Scientist: The target is an AcrR family DNA-binding transcriptional regulator from Paenibacillaceae: MTQKAKWKRKLILQGAASVFIRKGYNATTMQDIVEECGISRGGLYLYFDSTETIFYTLLMENSQSMELDFMHMMAESQSFREIMECFFDEQQAELFHAEQSMMTATYEFFLAHKSEQDKRFLQEQYDRSVTSLLRVLEYGVARNEVRFHDPEQIVRHIILSIEGIRIYTVSVGVSHNMIEGQIEMLKSLVMGFEHRFGMRGDSEC

The starting nanobody, numbered sequentially along its chain, is: QLQLVESGGGLVQAGGSMRLSCAASRNIRLPYMGWHRQAPGKQRELVAKIIDDETNYADSVKGRFTISRDNTKNTVYLQMNSLKVEDTAVYYCAASGENYRLNYWGQGTQVTVSS

Structure prediction before any mutation:
């Protein structure tokens, strides 16, 4: 793929994400994406044949981006605390600004796509998230920064809890105080309450 | 937490020039940065965007507007030349992080082009 083609693909993915955020998954059309990107219809179809394919691609790139971010922070020898604070800060920011995020579109996509192939794809994204976060916990243990009885169960609990907060946020709405309280409870599973009171890390994400 | 702060708007005569700036309050990677505008009674529309090193422009501003950025400051600029009355609008800075999950918007800056 040429440098120009790589750039065009990125333009399309960014533009499509913006439309999905604004209109949701079900209401988004290929024409909406054409207009958002300022490209020709033929130019869009050269890269993607449907909004479904584009959405699959966005989900895959999101999982890959999270994995790469964790790998980079660990390679830079950032502390376990800094990495986890970054993770939770990103989750909280997304929850605070749910209407400017992919959350609604993502749940519309999940509910619209229930084939065995779709279930396998979604399971793979979940498993990738578990594996990525588990590597961070294991990194913290290997550095003697933390100890865990059952790190896999902690990771699974954190991920499922965040999903629960997300679906409640998009359906009913949740106060910022409630979001903060829930995020603090999850942080305590990996860092303890004393590590949270009176401090917020100023790490780069 | 992340905030986009626009500056540089104001009143200018048709044919004149103006430069808008938008700075991110945190030093994080923002592969997409851009400008949108909204004229009174109209929908917000794309003006220009920059993704990595490449730019894209609305047809109505091609050749007159230039988008650029300073990655060391997480700042995007819009140089507007040969301004027309039709360019009068509130201009909004926009950015997205690396994972496309969240869009950030500034509060907007007024640009008024008088004849």
């Amino acid at each position: 793929m040429t440098q120009k083609a790589k750039w065009k693909r990125k333009l399309i993915l960014q533009g499509a994400a913006s439309v999905f955020i604004r209109k949701g998954y079900n209401a988004t059309t290929m024409q909406d994406i054409v207009e958002e990107c300022g490209i020709s219809r033929g130019g869009l179809y050269l890269y993607f044949d449907s909004t479904e394919t584009i959405f699959y691609t966005l989900l895959m790139e999101n999982s890959q981006s999270m994995e790469l971010d964790f790998m980079h922070m660990m390679a830079e020898s950032q502390s376990f605390r800094e990495i986890m604070e970054c993770f939770f800060d990103e989750q909280q920011a997304e929850l605070f600004h749910a209407e400017q995020s992919m959350m609604t579109a993502t749940y519309e996509f999940f509910l619209a796509h229930k084939s065995e192939q779709d279930k396998r794809f979604l399971q793979e994204q979940y498993d990738r998230s578990v594996t990525s976060l588990l590597r961070v916990l294991e990194y913290g243990v290997a550095r003697n920064e933390v100890r865990f009885h059952d790190p896999e169960q902690i990771v699974r609990h954190i991920i499922l809890s965040i999903e629960g907060i997300r679906i409640y946020t998009v359906s009913v709405g949740v106060s910022h105080n409630m979001i903060e309280g829930q995020i603090e409870m999850l942080k305590s599973l990996v860092m303890g309450f004393e590590h949270r009171f009176g401090m917020r890390g100023d790490s780069e994400c | 937490q992340l905030q986009l702060v626009e500056s540089g708007g104001g009143l200018v005569q048709a044919g004149g020039s103006m430069r808008l700036s938008c700075a991110a309050s945190r030093n994080i990677r923002l592969p997409y940065m851009g400008w949108h505008r909204q004229a009174p009674g109209k929908q917000r529309e794309l003006v220009a965007k920059i993704i990595d090193d490449e730019t894209n422009y609305a047809d109505s501003v091609k050749g007159r507007f230039t988008i650029s950025r300073d990655n060391t400051k997480n700042t995007v600029y819009l140089q507007m030349n040969s301004l027309k009355v039709e360019d009068t609008a509130v201009y909004y800075c926009a950015a997205s992080g690396e994972n496309y999950r969240l869009n950030y918007w500034g509060q907007g800056t007024q640009v008024t082009v008088s004849s």

All structures and binding effects here come from computation rather than measurement.

Does changing the binder's arginine 26 to leucine, arginine 29 to aspartate and leucine 102 to glutamate do anything to binding?

Colleague: Yes, it greatly weakens predicted binding, leaving no reliable placement. Leu102 lies against the target's Ala93, Gln100 and Ser101, where burying a charge may be costly, though this trial doesn't isolate it. The starting design remains the template.

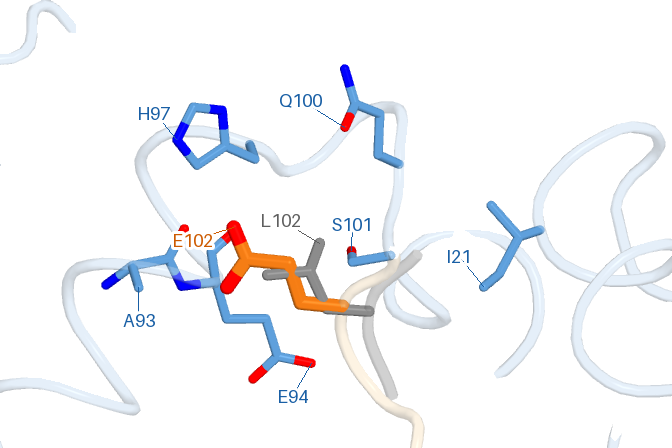
Leucine 102 to glutamate, overlaid on the earlier pose near target Ala93 and Gln100 (old side chain gray, new orange, target blue). In every panel, a dashed line is a polar contact in that particular model; some don't hold up in repeat predictions, and the text doesn't count them.

Scientist: How does serine 96 to aspartate affect recognition of the target?

Colleague: Predicted recognition suffers, and the pose becomes uncertain. Ser96 only grazes target Gln14, so perhaps a larger, charged group fits poorly there.

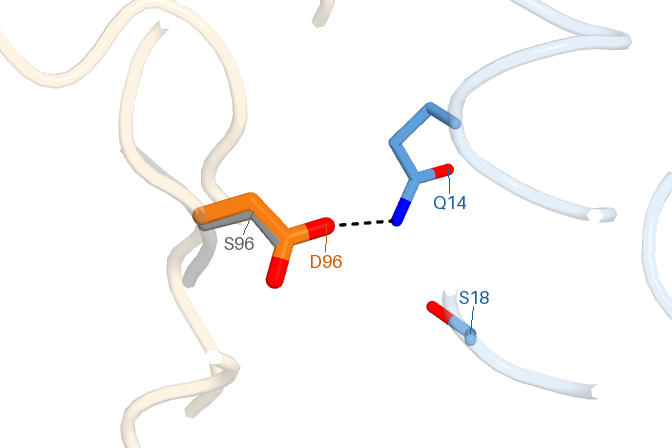
Serine 96 to aspartate, near target Gln14 and Ser18.

Scientist: Would aspartate 52 to tryptophan, leucine 102 to histidine and asparagine 103 to tyrosine improve on the template?

Colleague: No, that's a large predicted setback, without a dependable pose. In the template, Asp52 forms a salt bridge with target Lys10, Asn103 hydrogen-bonds to target Ser18, and Leu102 supplies nonpolar packing. Disturbing any of these could be responsible.

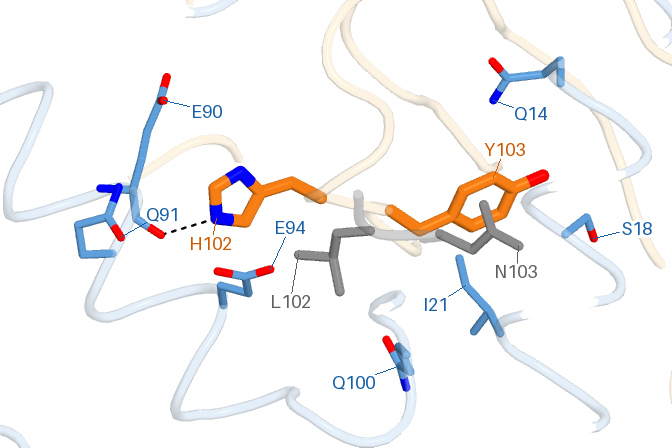
Leucine 102 to histidine and asparagine 103 to tyrosine, near target Ser18, Glu94 and Gln100.

Scientist: Do tyrosine 32 to leucine, arginine 101 to isoleucine and asparagine 103 to serine tighten or loosen the complex?

Colleague: They loosen the modelled complex greatly, and its geometry is unclear. They remove the ring resting on target Gln14, the charge paired with target Glu94 and the amide bonded to target Ser18, so I can't single one out.

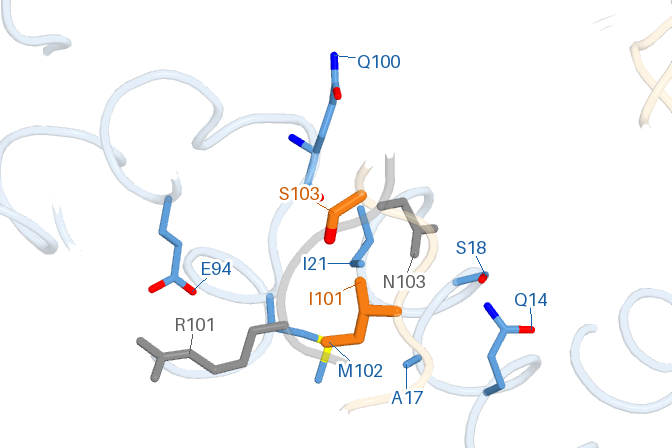
Arginine 101 to isoleucine and asparagine 103 to serine, overlaid on the earlier pose near target Ser18 and Glu94.

Scientist: Does threonine 55 to isoleucine enhance binding?

Colleague: No, predicted binding is about the same, so the template stays. Either side chain only brushes target Trp7, although binder Asn99 loses its contact with target Asn62.

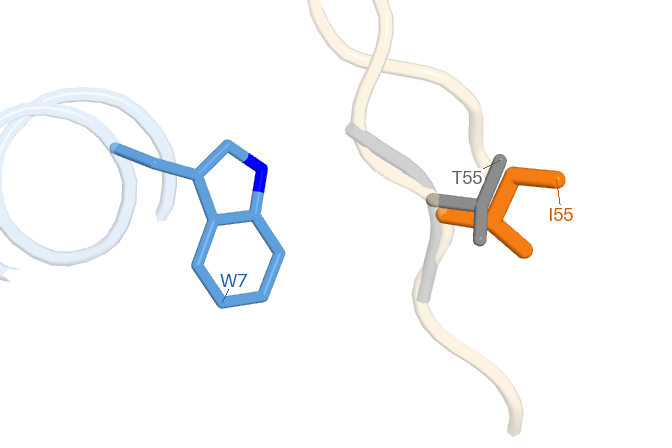
Threonine 55 to isoleucine, near target Trp7.

Scientist: Do aspartate 52 to glutamate, threonine 55 to phenylalanine and leucine 102 to tyrosine change binding at all?

Colleague: Yes, they're predicted to weaken it. Glu52 keeps the salt bridge to target Lys10 and reaches target Trp7, while Phe55 finds no lasting partner. Tyr102 trades contact with the target's Gln100 for its Glu94. The ring may fit less well than leucine, but that isn't tested alone.

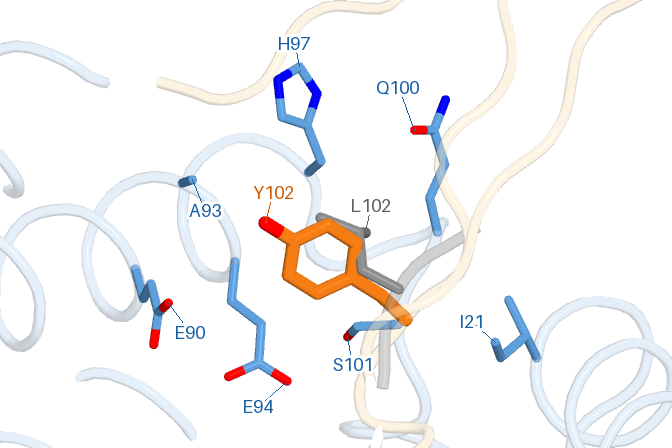
Leucine 102 to tyrosine, near target Ala93, Glu94 and Ser101.

Scientist: What happens to recognition with arginine 29 to glutamate, tyrosine 32 to threonine and threonine 55 to leucine?

Colleague: It suffers badly in the prediction, with no trustworthy pose. Replacing Arg29 should relieve repulsion from target Lys10, but losing Tyr32's ring against target Gln14 may outweigh that.

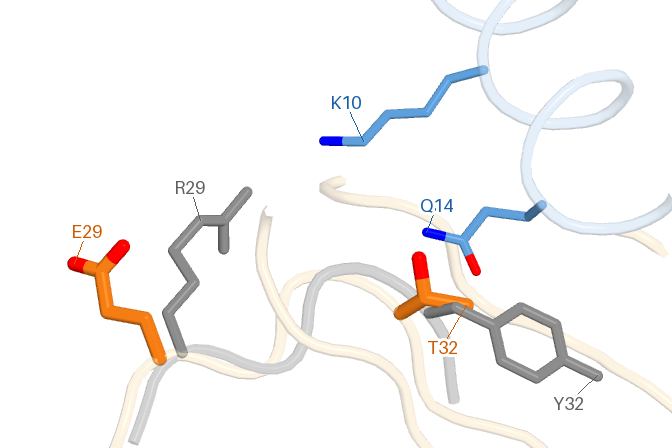
Tyrosine 32 to threonine and arginine 29 to glutamate, near target Lys10 and Gln14.

Scientist: Would swapping the template for the asparagine 56 to isoleucine variant help?

Colleague: No, it's predicted to be a lateral move, and isn't kept. The hydrogen bond to target Cys37's backbone goes, but isoleucine retains target Trp7 and adds target Leu11. Nonpolar contact apparently compensates.

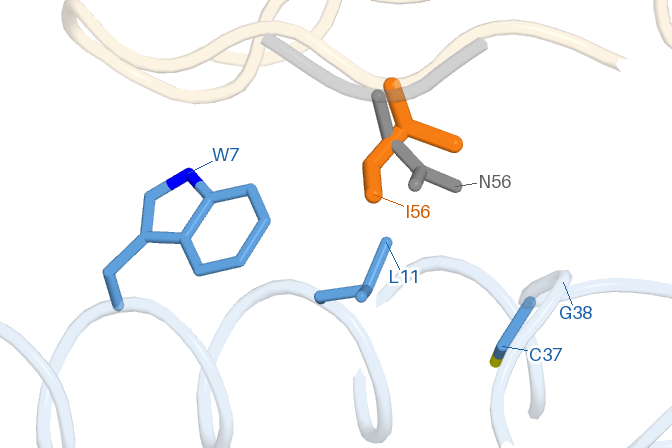
Asparagine 56 to isoleucine, near target Trp7, Leu11 and Cys37.

Scientist: Does asparagine 103 to aspartate tighten or loosen the complex?

Colleague: It greatly loosens the modelled complex, leaving no convincing pose. Asn103 hydrogen-bonds to target Ser18 and pairs backbones with target Gln100. Aspartate is nearly the same shape, which suggests negative charge is the problem.

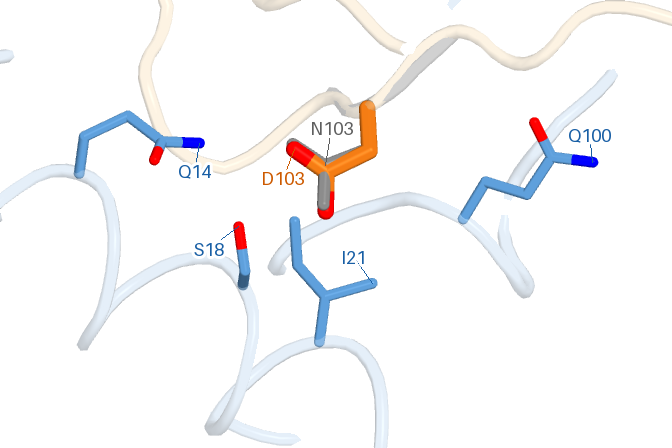
Asparagine 103 to aspartate, overlaid on the earlier pose near target Ser18 and Gln100.

Scientist: Do tyrosine 32 to leucine, glutamate 54 to tryptophan and leucine 102 to glutamate enhance binding?

Colleague: No, predicted binding drops sharply, and the binder can't be placed reliably. The original residues touch the target's Gln14, Trp7 and Ala93 patch, respectively. Leu32 and Glu102 both appear in earlier losses, but neither is isolated.

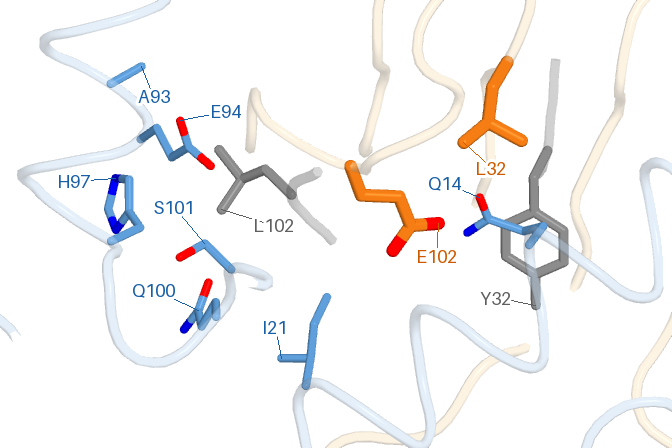
Leucine 102 to glutamate and tyrosine 32 to leucine, near target Gln14, Ala93 and Gln100.

Scientist: Does asparagine 103 to tryptophan do anything?

Colleague: Not really, it's computed as neutral, so the template stands. Trp103 gives up the bond to target Ser18, leans on target Gln14 and Ile21, and keeps the backbone bond to target Gln100. Binder Arg101 also gains a hydrogen bond to target Gln91. That Ser18 bond seems replaceable.

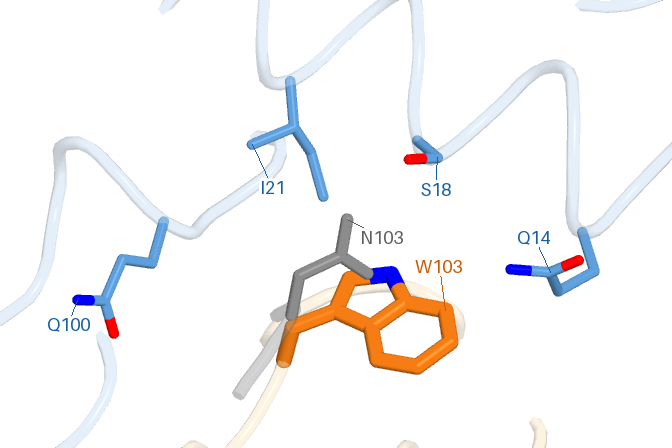
Asparagine 103 to tryptophan, near target Gln14, Ile21 and Gln100.

Scientist: Can you help me understand how glutamate 54 to glycine affects recognition?

Colleague: Predicted recognition improves, and this becomes the template. This CDR2 position gives up most of its contact with target Trp7. In CDR3, Asn99 gains a hydrogen bond to target Asn62, while Tyr100 leaves target Ala17 and Leu58. These contacts don't clearly explain the gain; glycine's flexibility may let the binder settle differently.

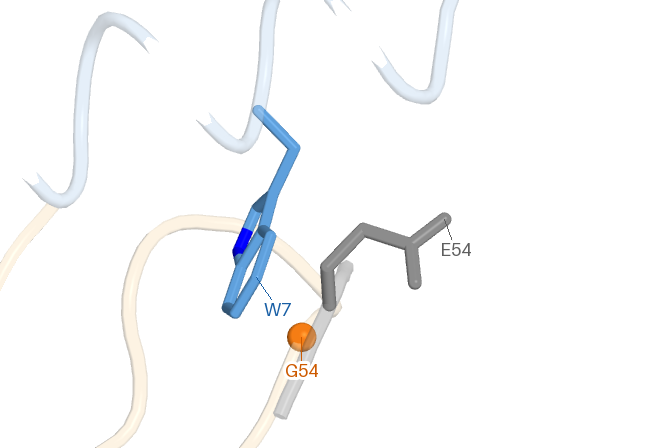
Glutamate 54 to glycine, near target Trp7.

Scientist: Would asparagine 99 to serine improve on that template?

Colleague: Yes, it's a predicted improvement, and it's carried forward. Both residues touch and hydrogen-bond to target Asn62, so the contacts give no clear reason. Perhaps the smaller serine makes that bond with less strain.

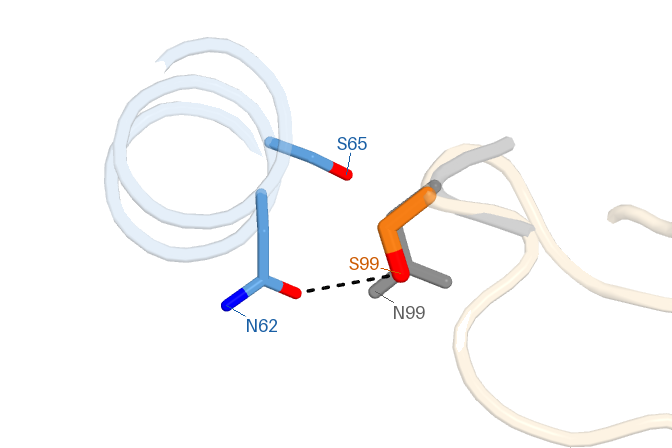
Asparagine 99 to serine, near target Asn62 and Ser65.

Scientist: Is the complex tighter or looser with arginine 101 to isoleucine?

Colleague: Far looser in the model. Isoleucine still touches target Asn62 and pairs backbones with target Met102, but loses the salt bridge to target Glu94 and the hydrogen bond to that asparagine. Those polar links seem to outweigh any repulsion from nearby target Arg166.

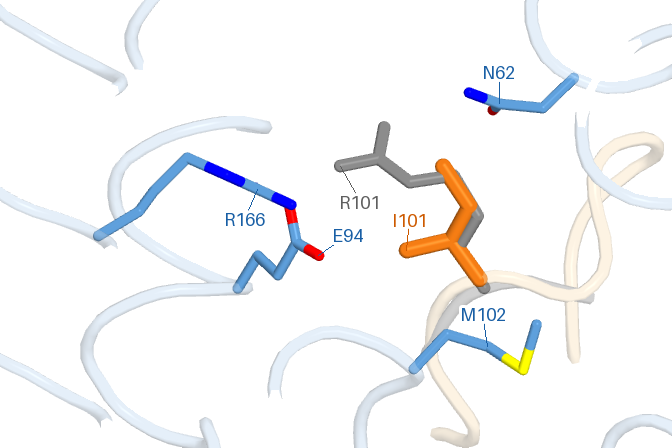
Arginine 101 to isoleucine, near target Asn62, Glu94, Met102 and Arg166.

Scientist: Does tyrosine 104 to alanine enhance binding?

Colleague: No, it greatly reduces predicted binding. Neither residue consistently touches the target, yet binder Ser99 loses target Asn62, and binder Ile51 loses target Gln14. The tyrosine probably supports CDR3's shape.

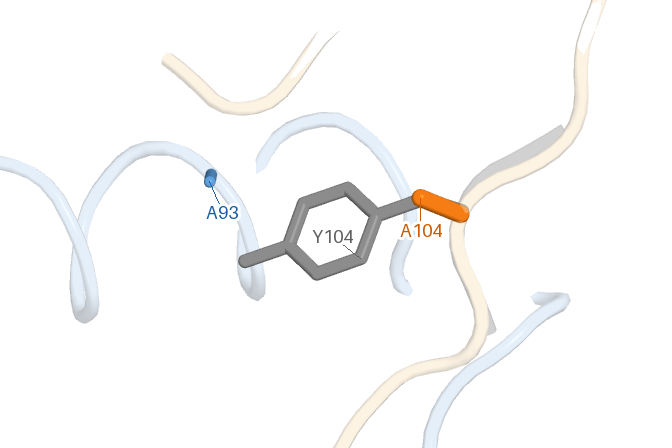
Tyrosine 104 to alanine, near target Ala93.

Scientist: Do arginine 26 to lysine, tyrosine 32 to tryptophan and tyrosine 100 to threonine affect binding?

Colleague: Yes, predicted binding weakens. Lys26 stays peripheral, Trp32 adds a hydrogen bond to target Gln14, and Thr100 bonds to target Asn62 and touches target Ala17. However, Tyr100's ring no longer covers target Leu13 and Gln14, which may cost more than the new bonds repay.

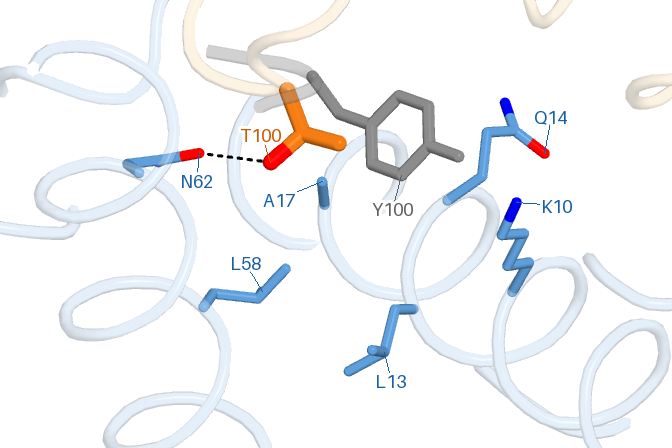
Tyrosine 100 to threonine, near target Leu13, Gln14, Ala17 and Asn62.

Scientist: How do glutamate 98 to serine, tyrosine 100 to phenylalanine and asparagine 103 to isoleucine affect recognition?

Colleague: Predicted recognition improves, and all are kept. Ser98, like the glutamate, only skims target Ser65. Phe100 holds the target's Leu13 and Gln14 and adds its Lys10. Ile103 nestles against target Ser18 and Ile21, with added backbone bonding to target Gln100, which loses its hydrogen bond to binder Trp105. Better nonpolar packing is plausible, but no single mutation can take the credit.

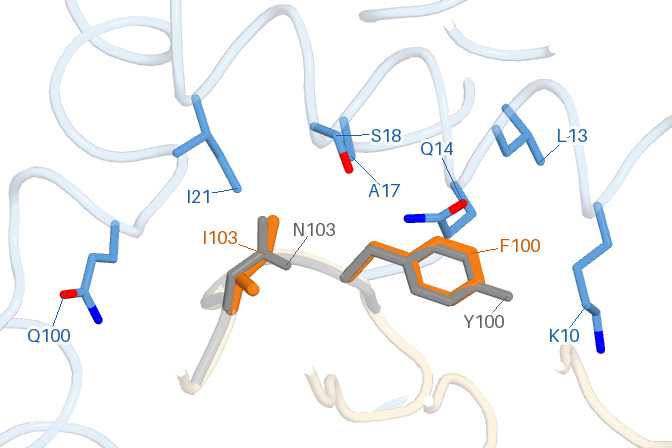
Tyrosine 100 to phenylalanine and asparagine 103 to isoleucine, near target Lys10, Leu13, Ile21 and Gln100.

Scientist: Which design is best overall?

Colleague: That last one, predicted to be far better than the start. It combines glutamate 54 to glycine, glutamate 98 to serine, asparagine 99 to serine, tyrosine 100 to phenylalanine and asparagine 103 to isoleucine: QLQLVESGGGLVQAGGSMRLSCAASRNIRLPYMGWHRQAPGKQRELVAKIIDDGTNYADSVKGRFTISRDNTKNTVYLQMNSLKVEDTAVYYCAASGSSFRLIYWGQGTQVTVSS

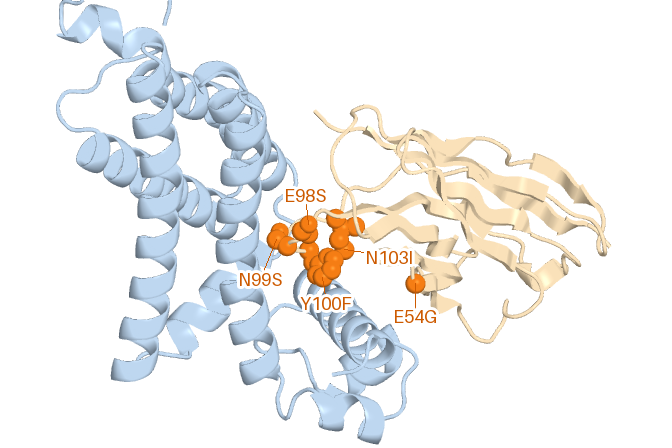
The final complex, with the target pale blue, the binder pale orange and side chains differing from the start as orange spheres.

Scientist: So what does this target want from a binder?

Colleague: The predictions favor an interface carried largely by CDR3. They prefer an aromatic ring at binder position 100 against target Leu13 and Gln14, arginine at 101 for target Glu94, leucine at 102 beside target Ala93, and an uncharged residue such as isoleucine at 103 facing target Ile21. Backbone bonds to target Gln100 and Met102 hold this stretch, with serine favored at 99 and Tyr104 apparently bracing the loop.

Elsewhere in the binder, they favor glycine at 54, and the best design retains Tyr32 against target Gln14, Ile51 against target Leu11 and Asp52 paired with target Lys10. They argue against aspartate at binder positions 96 or 103, removing Arg101's charge and truncating Tyr104. Charged or aromatic residues at 102 and losing the rings at 32 or 100 also look unfavorable, though that evidence comes only from combined mutations.